# A two-helix minibinder against bacterial single-stranded DNA-binding protein

The binder covered a surface of strands on bacterial single-stranded DNA-binding protein, where hydrophobic and aromatic side chains lay among polar and charged ones. In the starting model, its 63 residues also reached a neighboring loop and the target's C-terminal tail. All structures and binding effects were computational predictions, with no experimental measurements behind them.

Target sequence: MNVNKAIVMGNLTRDPETRTLPSGQTVTSFSLATNRFWTDKESGEKKKQAEYHNIIAWGRLGEISQQFLKKGSLVYVEGRLQTKNWQDPQGNKKTRTEIVTEMLQLGPRPGGTRMEQSEKEKPNEENPVSNEINVEEIPF

Starting binder sequence: SAAERAAEVRQGYRNLRFLRRTMLNRLAYEIREEGLSPRQARRHYREIMRILREVRRQIKVIQ

Here is the predicted structure of the unmutated complex.
């Protein structure tokens, strides 16, 4: 069939925002920064480029995001790309590409007690992190 | 500065450890719960290792 998968790991640029829709459904949004580093071949200079990703989390994933993430938090996100199109109040056409979260893992908290386990997703789907493993446990 | 780069490198290695654990935990789940074949598991493992090597390469650029 087809594949629509996005994987990003980065730091929040600001605190998450949570909204309740008219339907009563809640959604949490946040932006992640990821950095790429390279050495410019011509100048020999070390370079850095940040990319910003719009993340959307529904339901329980949204609740976890709102409760545990803040500006600067490290998070790992797996999800699907979704592009929204709309007109603003001035009639301008707007577009925004978002990653709709299907699984997330909270990173270690800076300066605090080390957390070895990430917040667990509900174990009723193919979006699980249920147990810590050792690399040697993979059968190959 | 050199101090700032050293801090970025240390953070990079912390992030790499977290990423490795996260991706391998995901693979282990797929093997146990989704019935991934040995051939599929080996393919996924090789891709994970490729990603981890690229992240390590990025950290070395900072150094």
């Amino acid at each position: 069939m087809n594949v629509n998968k996005a994987i990003v790991m980065g730091n929040l640029t600001r605190d998450p925002e949570t909204r309740t829709l008219p339907s009563g459904q809640t959604v949490t949004s946040f932006s992640l920064a990821t950095n790429r580093f390279w050495t410019d071949k011509e100048s020999g200079e070390k370079k850095k480029q940040a990319e910003y990703h719009n993340i959307i989390a529904w339901g329980r994933l949204g609740e976890i995001s709102q409760q545990f993430l803040k500006k600067g938090s490290l998070v790992y996100v797996e999800g699907r790309l979704q592009t929204k199109n709309w007109q603003d109040p001035q009639g301008n056409k707007k577009t925004r590409t978002e990653i709709v979260t299907e699984m997330l893992q909270l990173g270690p908290r800076p300066g605090g007690t080390r957390m070895e386990q990430s917040e667990k997703e509900k174990p009723n789907e193919e979006n699980p992190v249920s147990n810590e493993i050792n690399v040697e446990e993979i059968p190959f | 500065s050199a101090a700032e780069r050293a801090a970025e490198v240390r953070q990079g290695y912390r992030n790499l450890r977290f990423l490795r654990r996260t991706m391998l935990n995901r693979l282990a789940y797929e093997i146990r719960e989704e019935g991934l074949s040995p051939r599929q598991a080996r393919r996924h493992y090789r891709e994970i290792m490729r990603i981890l090597r690229e992240v390590r390469r990025q950290i070395k650029v900072i150094q």

Each design was compared with the parent sequence, meaning the best binder so far. All mutations were in the binder.

## The edges of the first helix

Carrying R5E, the binder was predicted to bind like the parent sequence. Arg5 had sat near the target's Lys46, pairing like charges. Glu5 removed that pairing but formed no lasting contact, while the binder's Gln58 picked up the target's Arg36. The charge reversal was not kept.

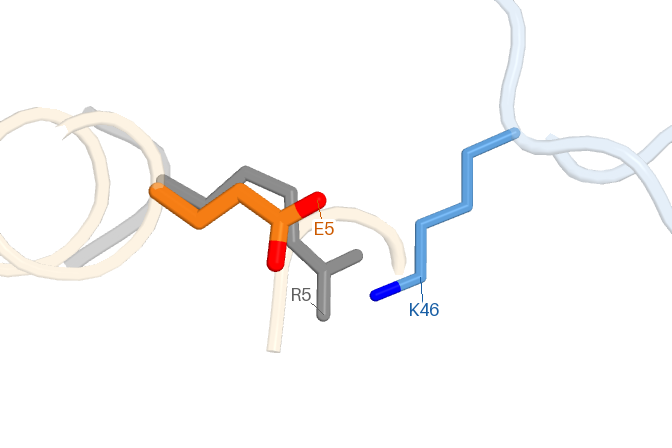
R5E is shown near the target's Lys46, with the old side chain gray, the new one orange and target residues blue. Only one of the repeated predictions is pictured each time, with dashes for its possible hydrogen bonds; some don't hold up in repeat predictions, and the text doesn't count them.

Relative to the parent sequence, R17A+E34N left the predicted association essentially unaltered. Neither position engaged the target consistently before or after, which probably explained the tolerance. The parent sequence stayed.

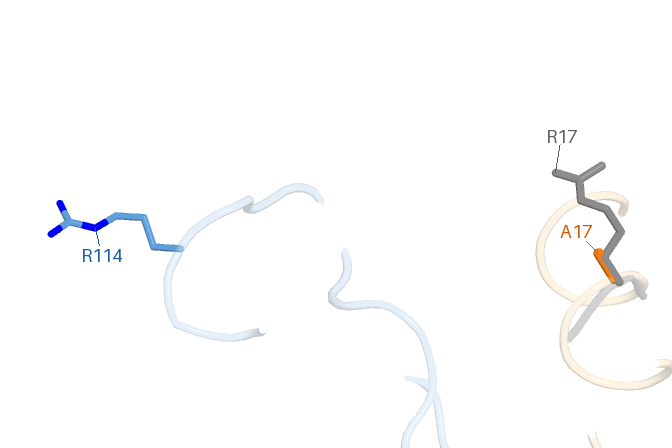
R17A is shown with the target's Arg114.

## The first helix and the central strands

Per the model, binding after R26D+Y29E moved sharply downward. Arg26 had formed a salt bridge with the target's Glu78, despite lying near the target's Lys5, while Tyr29 had no regular partner. Aspartate facing glutamate could have turned attraction into repulsion, but the design could not be placed reliably on the target, and neither mutation was isolated. Both were dropped.

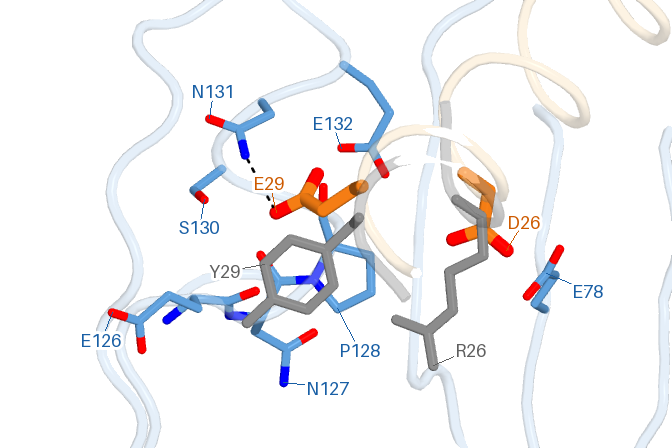
R26D+Y29E is shown with the target's Glu78 and nearby residues from Glu126 to Glu132.

The binder bearing N15E+T22V+E34G was expected to stick less well than the parent sequence. Asn15 had rested against the target's Met9 and Leu74, Thr22 against its Tyr76 and Gln105, and Glu34 had been free. The new binding mode was uncertain. A charge beside hydrophobic residues, a lost hydroxyl or a helix-loosening glycine could each have contributed, and none was retained.

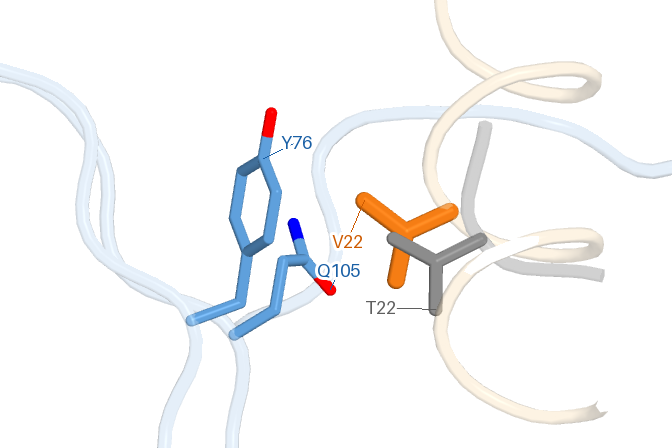
T22V is shown with the target's Tyr76 and Gln105.

When it came to F18Q+R26W+R42I, predicted binding got much worse. Phe18 had spread across the target's Met9, Leu74, Tyr76 and Gln105 through Pro108, a broad patch that glutamine would probably cover poorly. The design also gave up Arg26's salt bridge and replaced Arg42, which had touched the target's Phe140 from the second helix. With no dependable structure to separate these effects, all were discarded.

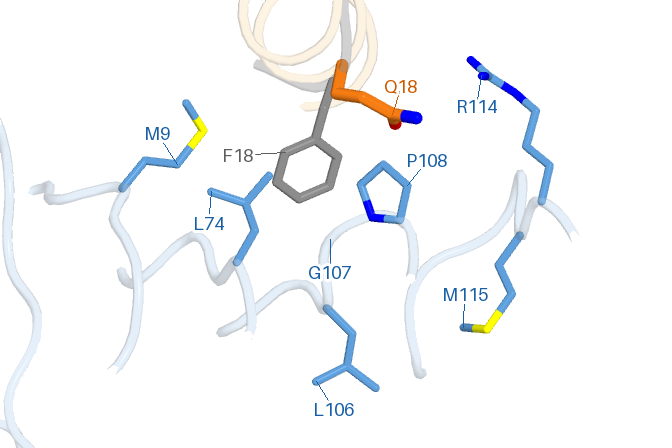
F18Q, laid onto the earlier design's pose, is shown with target residues including Met9, Leu74 and Leu106 through Pro108.

## The aromatic patches and the target's tail

In the presence of Q58V, predicted binding appeared greatly diminished. Gln58, in the second helix, had lain against the target's Phe37 and hydrogen-bonded to its backbone. Valine's side chain cannot make that bond and is less suited to a helix, so either effect was plausible, although the resulting complex was poorly defined. Gln58 stayed.

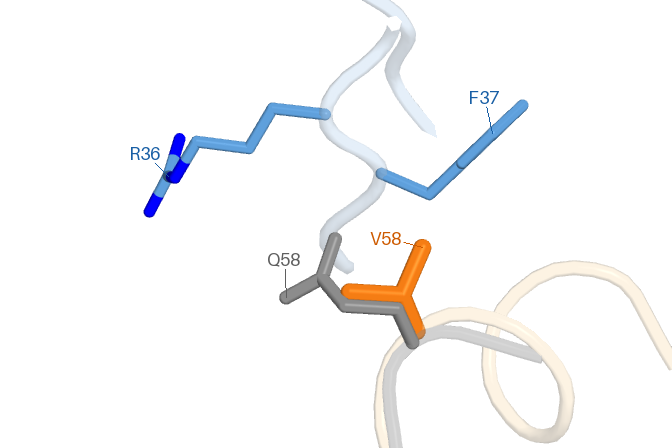
Q58V, laid onto the earlier design's pose, is shown with the target's Arg36 and Phe37.

Carrying L27F+A41Q+V61F, the binder was predicted to bind worse than the parent sequence. Leu27 had met Ile138 in the target's tail, Ala41 had grazed its Phe140, and Val61 had nestled against its Phe37 and Trp38. Every replacement was larger, suggesting crowding, but no trustworthy placement emerged to show where. The design was set aside.

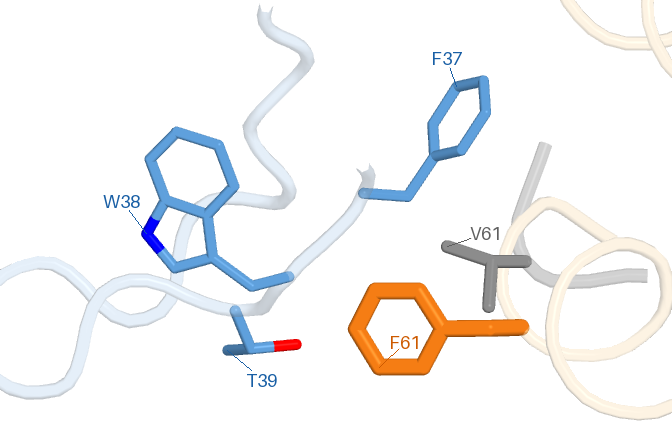
V61F is shown with the target's Phe37, Trp38 and Thr39.

Relative to the parent sequence, F18Y+L27I+Y45F greatly weakened the predicted association. Phe18 had occupied the patch around the target's Met9 and Leu74, while Leu27 and Tyr45 had both touched its Ile138, with Tyr45 also reaching Phe140. The mutations looked conservative, yet left the binding mode unresolved. Burying a hydroxyl at position 18 was one possible cost, though the other changes could have mattered too. None was kept.

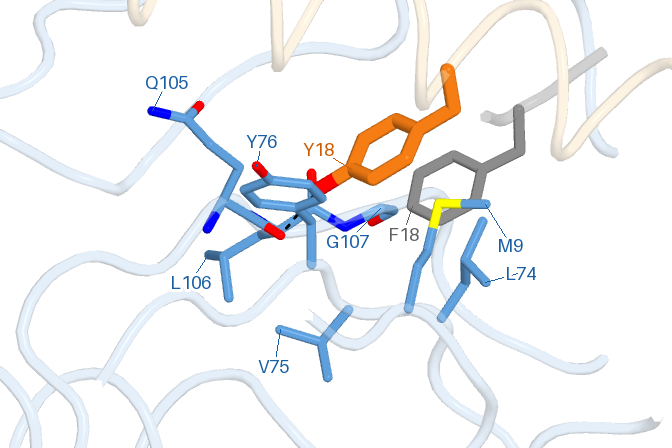
F18Y is shown with the target's Met9, Leu74 through Tyr76 and Gln105 through Gly107.

## Both helices along the strand surface

Per the model, binding after H44R moved upward. Neither histidine nor arginine at this second-helix position held a steady contact with the target, so the contacts did not explain the gain. This design became the parent sequence.

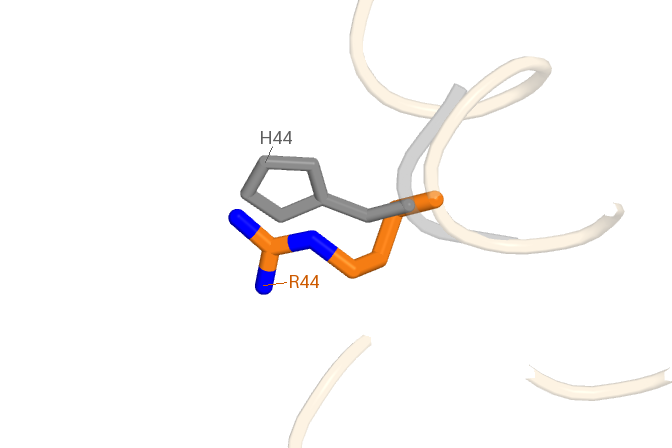
H44R is shown with no target residue close enough to be drawn.

The binder bearing E8T+R32M+V61L was expected to stick less well than the new parent sequence. Glu8 had leaned on the target's Phe37 and formed a salt bridge with its Lys48, Arg32 had brushed its Ile133, and Val61 had met its Phe37 and Trp38. Losing the charge pair or enlarging position 61 might have disturbed this end of the interface, but the modelled arrangement was too uncertain to tell. The mutations were dropped.

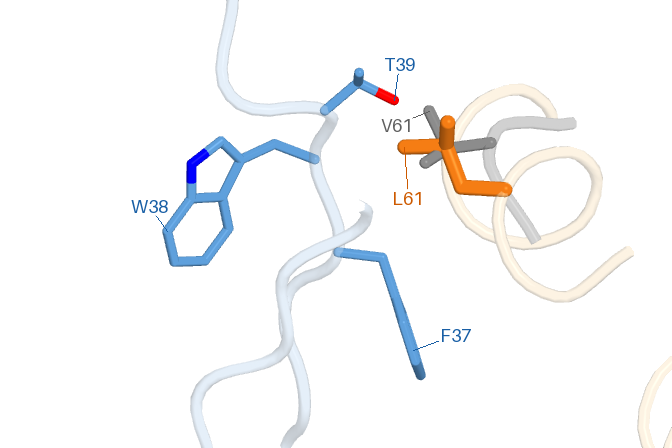
V61L is shown with the target's Phe37, Trp38 and Thr39.

When it came to F18W+E34K, predicted binding got much better. Trp18 kept phenylalanine's contacts and added a hydrogen bond to the backbone of the target's Leu106, as an indole NH can do while the rings cover hydrophobic surface. Position 34 still had no steady partner, making Trp18 the likelier contributor, though it was not tested alone.

Elsewhere, the binder's Arg44 gained a salt bridge with the target's Glu78, Arg26 settled against the target's Met103, and Arg5 against its Lys46. The binder's Thr22 and Gln58 lost their packing against Tyr76 and Phe37, respectively. Both mutations entered the parent sequence.

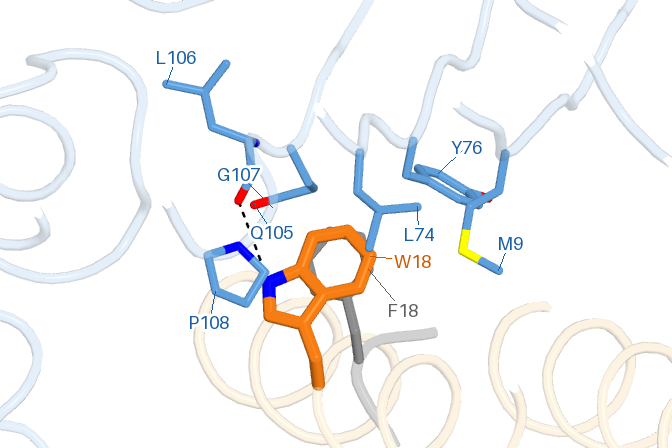
F18W is shown with the target's Met9, Leu74, Tyr76 and Gln105 through Pro108.

In the presence of R44A, predicted binding appeared greatly diminished. The salt bridge to the target's Glu78 vanished, and the binder's Ile51 lost contact with the target's Ile7 and Tyr76. A new contact between the binder's Tyr29 and the target's Val129 did not compensate. This single mutation suggested that Arg44 helped seat the second helix, and the arginine stayed.

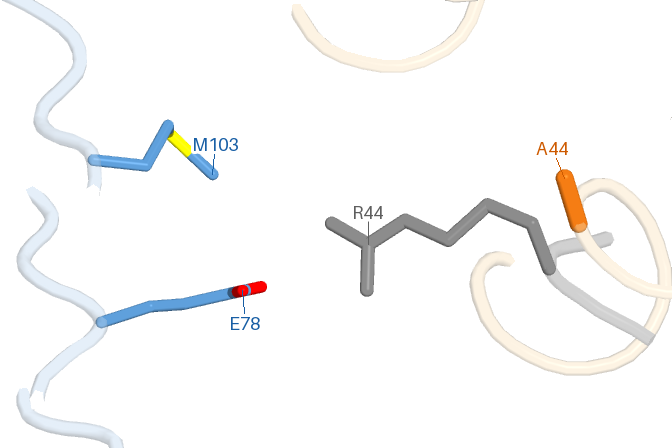
R44A is shown with the target's Glu78 and Met103.

## The helix ends and the hydrophobic center

Carrying R5F+R26H+I62L, the binder was predicted to bind better than the parent sequence. Phe5 lay against the target's Lys46 as arginine had, but without the like charge. His26 only skimmed the target's Met103 and Gln105, and Leu62 preserved the contact with its Phe37. The binder's Met23 and Val55 gained packing against the target's Met103 and Met9, respectively. Closer hydrophobic fit may have helped, but no single mutation could be credited. All three were carried forward.

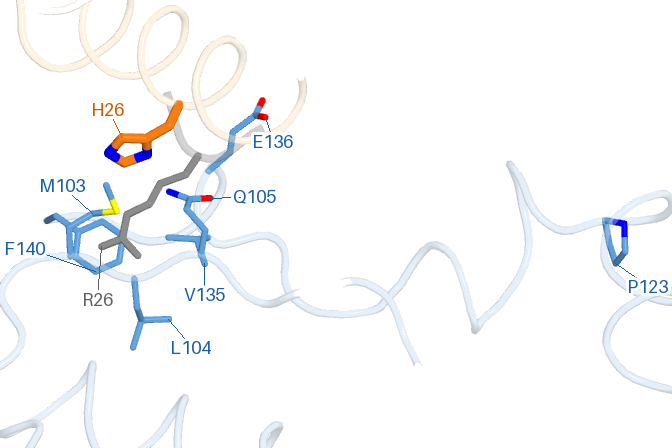
R26H is shown with target residues including Met103, Leu104 and Gln105.

Relative to the parent sequence, N15V made no clear difference to the predicted association. Valine pressed against the target's Met9 and Leu74, which Asn15 by then only grazed, but the binder's Val55 lost its contact with Met9. The gain and loss may have cancelled, and Asn15 stayed.

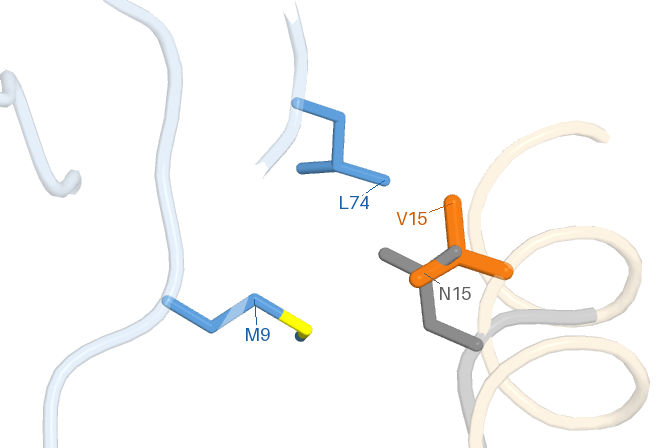
N15V is shown with the target's Met9 and Leu74.

Per the model, binding after R44V+I51A+L62Y moved steeply downward. The design removed Arg44's salt bridge with the target's Glu78, shortened Ile51 where it had covered the target's Ile7 and Tyr76, and put a bulkier residue beside its Phe37. No reliable complex was obtained. The loss agreed with R44A, though all three mutations could have contributed, and none was kept.

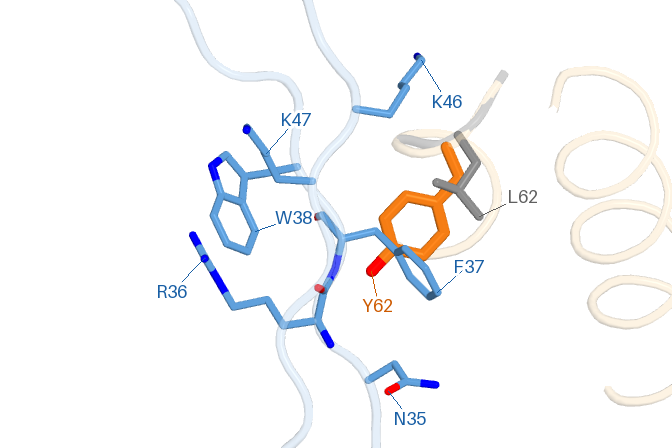
L62Y, laid onto the earlier design's pose, is shown with the target's Asn35 through Trp38, Lys46 and Lys47.

The binder bearing L19D+N25K was expected to stick far less well than the parent sequence. Leu19 had sat on the target's Met9 and Tyr76, whereas Asn25 no longer had a steady partner. A carboxylate on that hydrophobic surface seemed the likelier problem, although the placement was doubtful and the mutations were not separated. Both were discarded.

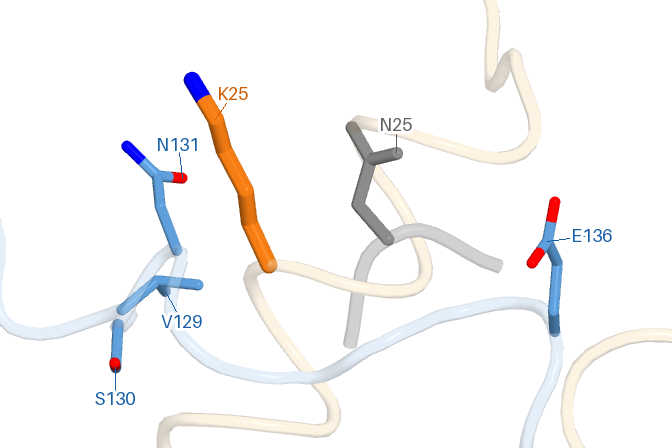
N25K is shown with the target's Val129, Ser130, Asn131 and Glu136.

## The interface as a whole

The best design combined R5F+F18W+R26H+E34K+H44R+I62L. It was predicted to bind far better than the starting binder, with a confidently modelled interface.

Final binder sequence: SAAEFAAEVRQGYRNLRWLRRTMLNHLAYEIREKGLSPRQARRRYREIMRILREVRRQIKVLQ

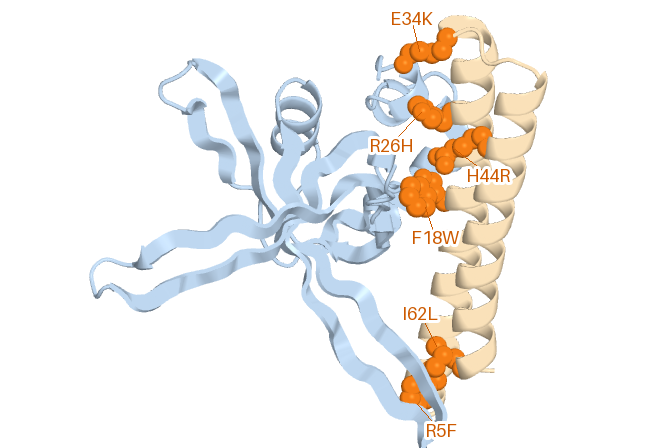
The final complex is shown with the target pale blue, the binder pale orange and side chains that differ from the start as orange spheres.

The predictions favored hydrophobic coverage of the target's strands, supported by well-placed polar contacts. On the binder's first helix, that meant tryptophan at position 18, spanning the target's Met9, Leu74 and Gln105 through Pro108 and bonding to the Leu106 backbone. Beside it, Leu19 and Met23 covered the target's Met9, Tyr76 and Met103, while Thr22 hydrogen-bonded to its Gln105.

On the second helix, the predictions favored arginine at position 44, opposite the target's Glu78, with aliphatic Ile51 and Val55 over its Ile7, Tyr76 and Met9. Glutamine was preferred to valine at position 58, although Gln58 was not among the final steady contacts. Around the target's Phe37, Trp38 and Lys46, the binder's Phe5, Glu8, Val61 and Leu62 completed the interface, and the starting contacts with the tail did not persist.

The clearest things to avoid, by these predictions, were removing Arg44 and putting valine at position 58. Designs with acidic residues at positions 15, 19 or 26, glutamine or tyrosine at 18, or larger side chains at 61 also fared worse, though each of those warnings rested on combined mutations.